# Nanobody designs against a Bacillaceae LysR family transcriptional regulator

Target: MNYERLKTFIAVAEKNSFSEAAKILYVTQPTITSQIKSLEEELNTKLFERTTKKVEMTQSAKILLKYAREIVQMNDSARKEITDMESTTYGDLGMGCSLTIGEYILP

Starting nanobody (numbered sequentially along the chain): QVQLQESGGGLVQAGGSLKLSCTASGLTYRISFMGWFRQIARKKREFVASISWIVGGENYLDSVKGRFIISRDDAKNTLYLQMNSLKPEDTAVYYCAAMLEFDNPEREESYDYWGQGTQVTVSS

A model of the two together, with the target as the first chain:
Amino acid sequence: MNYERLKTFIAVAEKNSFSEAAKILYVTQPTITSQIKSLEEELNTKLFERTTKKVEMTQSAKILLKYAREIVQMNDSARKEITDMESTTYGDLGMGCSLTIGEYILP
Amino acid sequence: QVQLQESGGGLVQAGGSLKLSCTASGLTYRISFMGWFRQIARKKREFVASISWIVGGENYLDSVKGRFIISRDDAKNTLYLQMNSLKPEDTAVYYCAAMLEFDNPEREESYDYWGQGTQVTVSS
Repeated sequence: MNYERLKTFIAVAEKNSFSEAAKILYVTQPTITSQIKSLEEELNTKLFERTTKKVEMTQSAKILLKYAREIVQMNDSARKEITDMESTTYGDLGMGCSLTIGEYILP
Repeated sequence: QVQLQESGGGLVQAGGSLKLSCTASGLTYRISFMGWFRQIARKKREFVASISWIVGGENYLDSVKGRFIISRDDAKNTLYLQMNSLKPEDTAVYYCAAMLEFDNPEREESYDYWGQGTQVTVSS
């Protein structure tokens, strides 16, 4: 699953709105619609249903939302850890507790 | 477990501005939303503003929209609330909150961790 499509999916899910997701991500609404459609085709399922003025998540979307958040967060955490190391933070200067170690080991 | 520490409260004249800060520490990578709530004396805590920690979408209480600006500094794990055009009605204890599993970001019950609060007093 493509990272940008997952971010688009999360934005739509959090706002229940394609137009609000477009504003958050600084893209057009047709772009949001296209990325959601591509994700639905990849998963062979509907993720959103539009009735009257409502956008509702399907059951498949509720399942996906949990995992999509984790995938995006892990990707961003990996990037942050690499960036922190390169900006003159010597690896374990934080007393042997990197963001990754701290997140899994410390309560 | 996540620890939250607010700062930046104080006394200000009506029409003035304050900037609140909330630093998150501990297991912060699982935070999905952060928000600000306020408790006006002898009333329930009310939602003020929230921001998605993943995609950056913002929500505001209608009465503060256009006056308050929520923001984040990801490098510092810090949430901010810029409060402009303050009114005596904004006098309250302001609380920072963090949500792990996504739910309604305007509902106090959706938030798992809370700071101890910082007092904002707006005099006329």

All structures and binding outcomes here were computed, not measured.

## S32Q+N59W

In the binder, S32 (CDR1) grazed target R69 and Q73, while N59 (CDR2) hydrogen-bonded to target K15. Making both changes raised predicted binding, and this became the best design so far. Q32 packed against R69 and hydrogen-bonded to it, including through the backbone, while W59 lay against target E14 and K15. Longer reach and broader packing may have outweighed lost contacts between binder I54 and V55 and target R69 and I24, respectively.

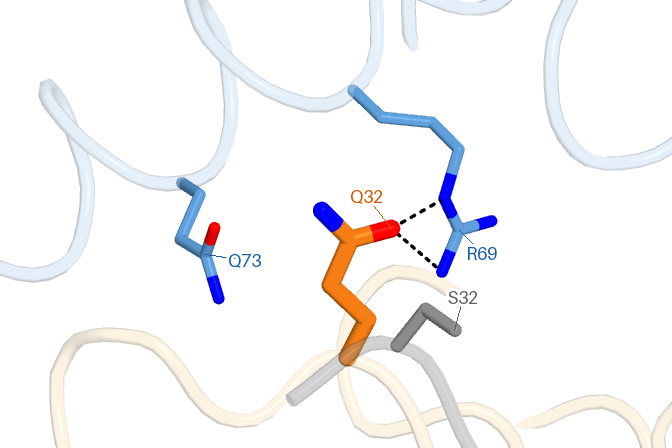
S32Q beside target R69 and Q73, with the old side chain gray, the new one orange and target residues blue. Each close-up shows one of several predicted models, with close polar atoms joined by dashes; the discussion ignores those that don't recur across predictions.

## G57E

Binder G57 brushed target K15 and I24. In silico, glutamate here lowered affinity sharply. E57 packed against target A11, K15 and I24, but its charge sat near target E14, and repulsion may have outweighed the packing.

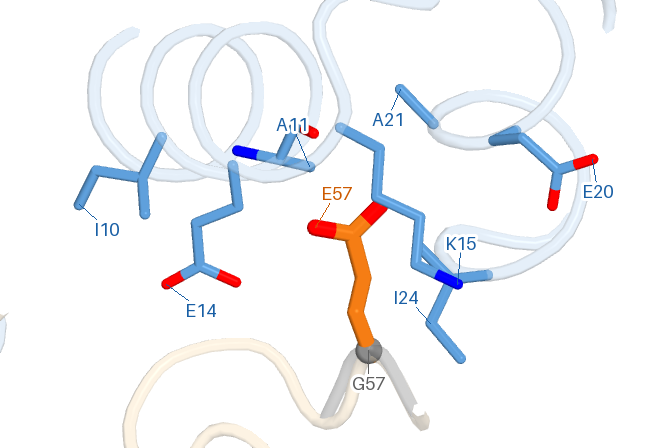
G57E with target A11, E14, K15 and I24.

## I31L+I54V

Binder I31 made a backbone hydrogen bond to target Q73, and I54 packed against target I10, V72 and Q73. The double mutant was predicted to enhance affinity and became the best design so far. L31 and V54 kept those contacts, while binder Q32 lost its backbone bond to target R69. The contacts did not explain the gain.

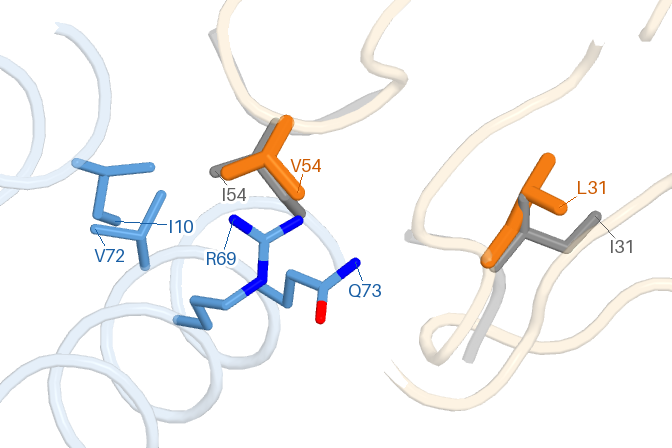
I31L and I54V with target I10, R69, V72 and Q73.

## G57Y+E58D

Binder G57 lay at the edge of target K15 and I24, and E58 made a backbone hydrogen bond to K15. With both changed, predicted binding fell steeply. No reliable binding arrangement emerged. As with G57E, losing glycine may have strained the loop, though D58 could have contributed.

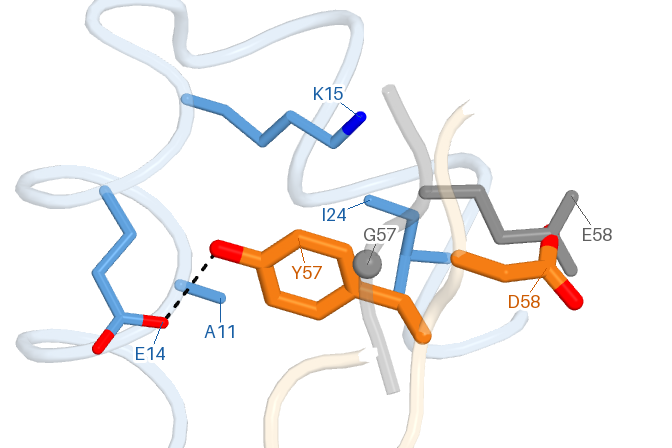
G57Y and E58D with target A11, E14, K15 and I24.

## L31Q+W59E

Binder L31 bonded through its backbone to target Q73, and W59 covered target E14 and K15. The modelled pair greatly lowered affinity. Q31 kept the bond, and E59 formed a salt bridge with K15. Binder Y29 gained packing on target K80 and binder R30 a backbone bond to Q73, while binder V54 lost Q73. These gains probably could not replace the tryptophan's broad face.

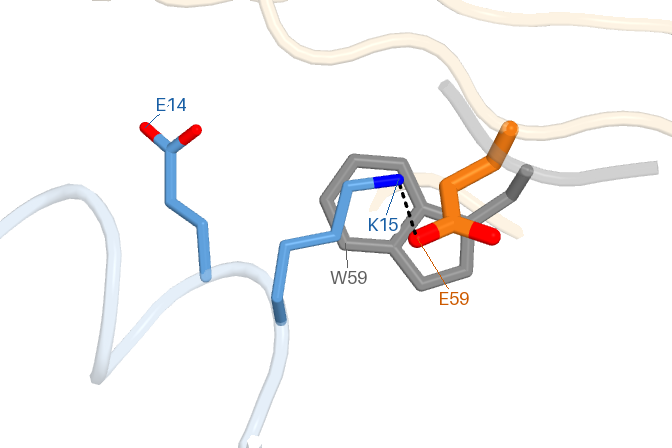
W59E with target E14 and K15.

## L31M

Binder L31 held target Q73 by a backbone hydrogen bond. Methionine was predicted to be roughly neutral, so L31 stayed. M31 made the same bond, which needs no particular side chain.

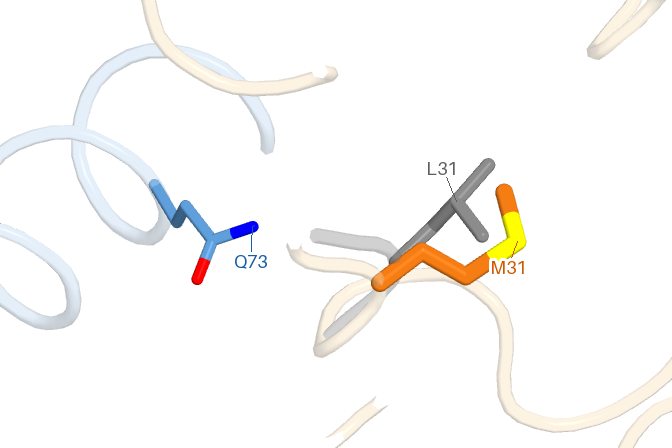
L31M with target Q73.

## R30K+V55L

Binder R30 scarcely reached target Q73, while V55 packed against target K7, I10 and A11. Making these changes cut predicted binding heavily. K30 and L55 kept the same partners, and binder V54 gained packing on target R69. The contacts offered no explanation, though leucine may have fitted the helix surface less well.

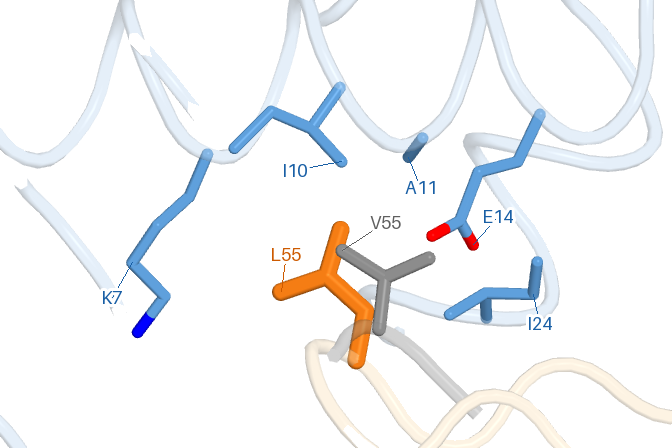
V55L with target K7, I10, A11, E14 and I24.

## Q32Y

Binder Q32 hydrogen-bonded to target R69 and Q73. In silico, tyrosine reduced affinity greatly. Y32 packed against target E14 and R69 but made neither bond, suggesting that polar pairing mattered more here than bulk.

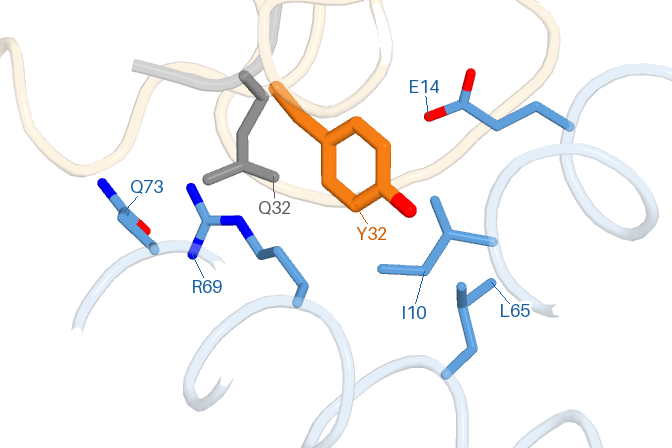
Q32Y with target E14, R69 and Q73.

## S52Q

Binder S52, in CDR2, hydrogen-bonded to target E14. The glutamine mutant was predicted to be strongly affinity-reducing. It could not be placed on the target with confidence. The longer amide probably could not reproduce serine's short-range bond.

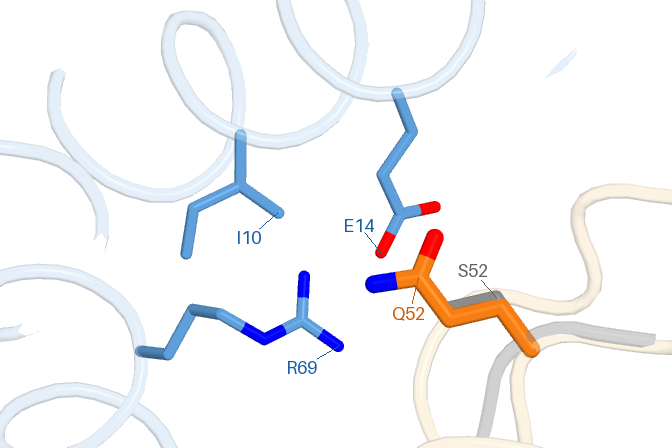
S52Q laid onto the earlier design's pose, with target I10, E14 and R69.

## W59Q

Binder W59 rested against target E14 and K15. With glutamine instead, predicted binding dropped a long way. Q59 only skimmed both residues. This isolated change suggested that the indole mattered, likely by covering their aliphatic stems.

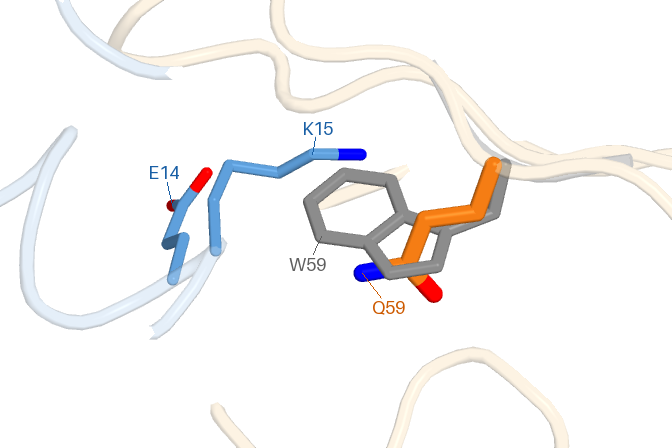
W59Q with target E14 and K15.

## G56R

Binder G56 made slight contact with target I24. In the model, arginine lowered affinity. R56 still only grazed I24, so it may have cost glycine's backbone freedom without adding useful contact.

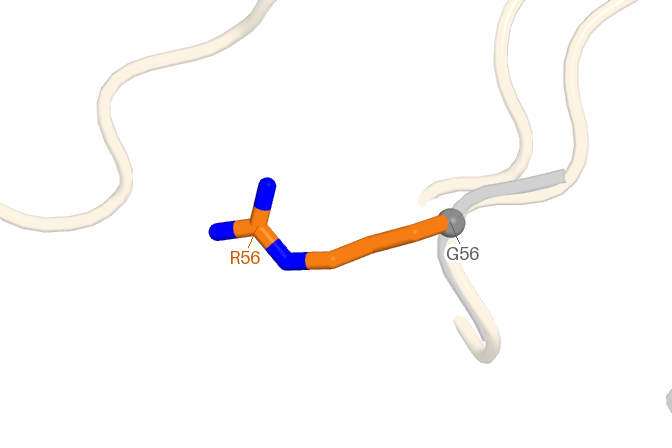
G56R, with no target residue close enough to be drawn.

## G56E

Binder G56 sat just within reach of target I24. The glutamate mutant was classed as much weaker in predicted affinity. No dependable pose was found. With both charges disfavored, loop shape seemed a likelier cause than charge alone.

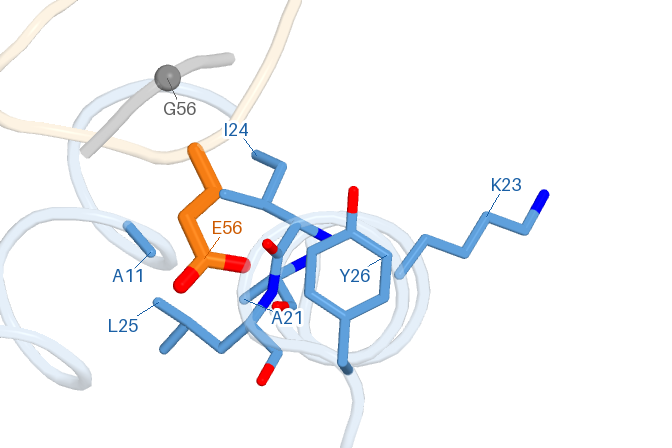
G56E laid onto the earlier design's pose, with target K23, I24 and L25.

## Q32W+S52N

Binder Q32 hydrogen-bonded to target R69 and Q73, and S52 to target E14. Replacing both sent predicted binding far down. The model gave no trustworthy complex. Either change could have disrupted polar anchoring, since both positions had been sensitive individually.

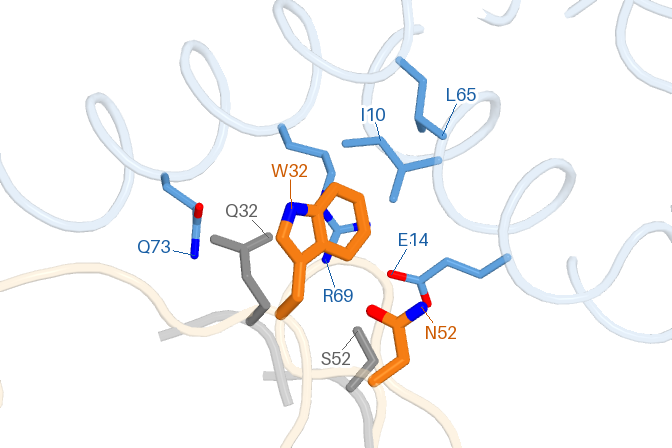
Q32W and S52N laid onto the earlier design's pose, with target E14, R69 and Q73.

## S52R+G56P

Binder S52 bonded to target E14, while G56 brushed target I24. In silico, the pair lowered affinity severely. The binding arrangement was uncertain. Arginine may have been too long despite complementing E14's charge, and proline may have distorted the loop.

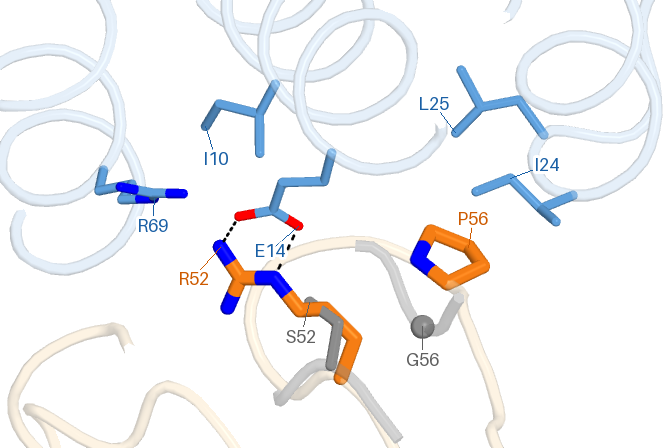
S52R and G56P with target I10, E14, I24 and R69.

## S52G

Binder S52 offered a hydrogen bond to target E14. The glycine mutant was predicted to lose much affinity. No convincing pose emerged. Smallness alone seemed insufficient, pointing to a need for serine's hydroxyl.

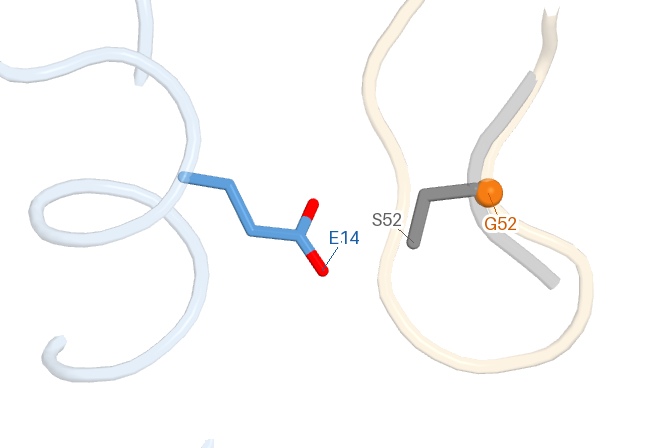
S52G laid onto the earlier design's pose, with target E14.

## V54N+E58T

Binder V54 packed against target I10, V72 and Q73, and E58 bonded through its backbone to target K15. After both changes, predicted binding went down sharply. T58 kept its bond, but N54 only grazed target K7, R69 and Q73. Lost hydrophobic packing was the likelier cause, although neither change was tried alone.

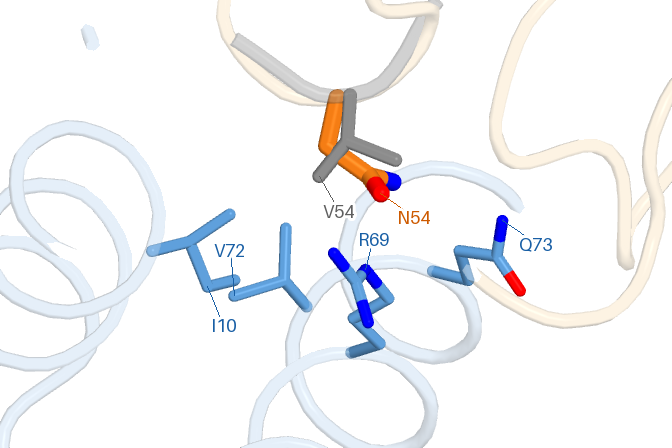
V54N with target I10, R69, V72 and Q73.

## F102Y

Binder F102, in CDR3, packed against target E14, L65 and R69. In silico, tyrosine raised affinity, giving a new best design so far. Y102 kept the same partners. Its hydroxyl may have suited the charged surroundings, but no new hydrogen bond explained the gain.

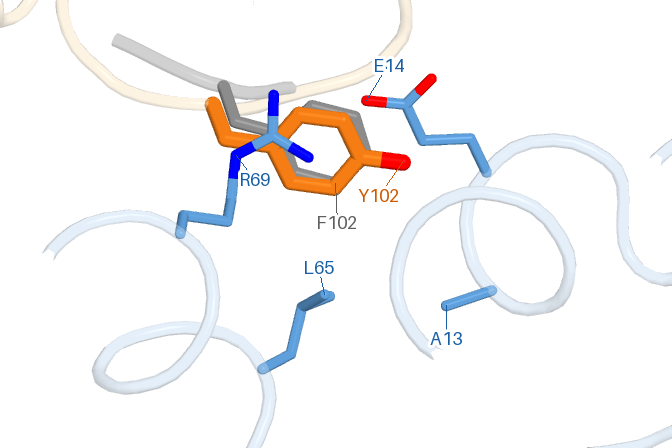
F102Y with target A13, E14, L65 and R69.

## V54H+G56W

Binder V54 sat against target I10, V72 and Q73, and G56 skimmed target I24. The double mutant was predicted to be strongly affinity-reducing and was dropped. It had no reliable placement. Histidine may have suited the hydrophobic patch poorly, and tryptophan may have strained the loop.

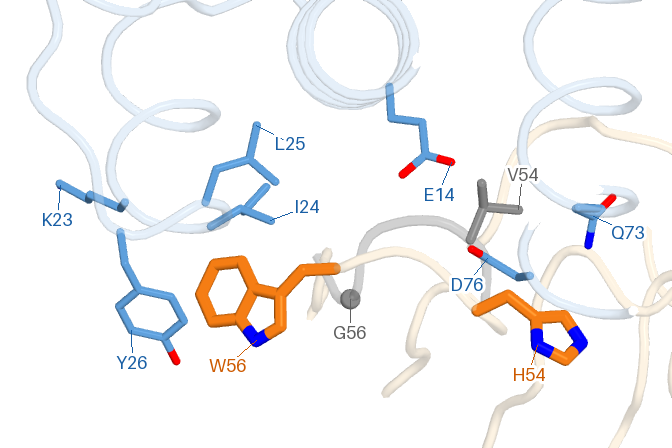
V54H and G56W laid onto the earlier design's pose, with target E14, I24 and Q73.

## The resulting design

The overall best carried I31L+S32Q+I54V+N59W+F102Y. Its predicted binding was far better than the starting nanobody's, and its interface was modelled with confidence.

Final sequence: QVQLQESGGGLVQAGGSLKLSCTASGLTYRLQFMGWFRQIARKKREFVASISWVVGGEWYLDSVKGRFIISRDDAKNTLYLQMNSLKPEDTAVYYCAAMLEYDNPEREESYDYWGQGTQVTVSS

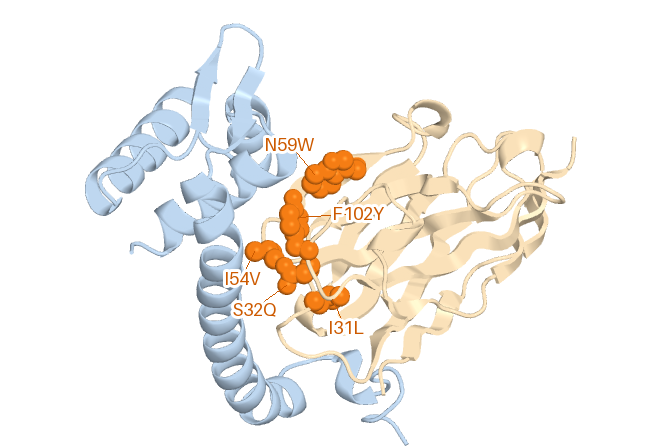
The whole final complex, with the target pale blue, the binder pale orange and side chains that differ from the start as orange spheres.

## What this target wants from a binder

The predictions favored a binder that surrounded E14 on the target's helical surface. Binder S52 supplied a short hydroxyl for hydrogen bonding, while F33, W59 and Y102 supplied aromatic packing. W59 also covered target K15, and Y102, preferred over phenylalanine, reached target L65 and R69.

Binder position 32 favored glutamine, which bonded to target R69 and Q73. Compact hydrophobic side chains appeared to suit binder 54 and 55, with V54 against target I10, V72 and Q73, and V55 against target K7, I10 and A11. Those two preferences rested only on paired changes. Binder 31 and 58 contributed backbone bonds to target Q73 and K15, respectively, and leucine and methionine served about equally at 31.

The predictions disfavored replacing binder S52, G56 or G57, putting aromatics at 32, exchanging W59 for a smaller polar residue, and adding acidic side chains near target E14.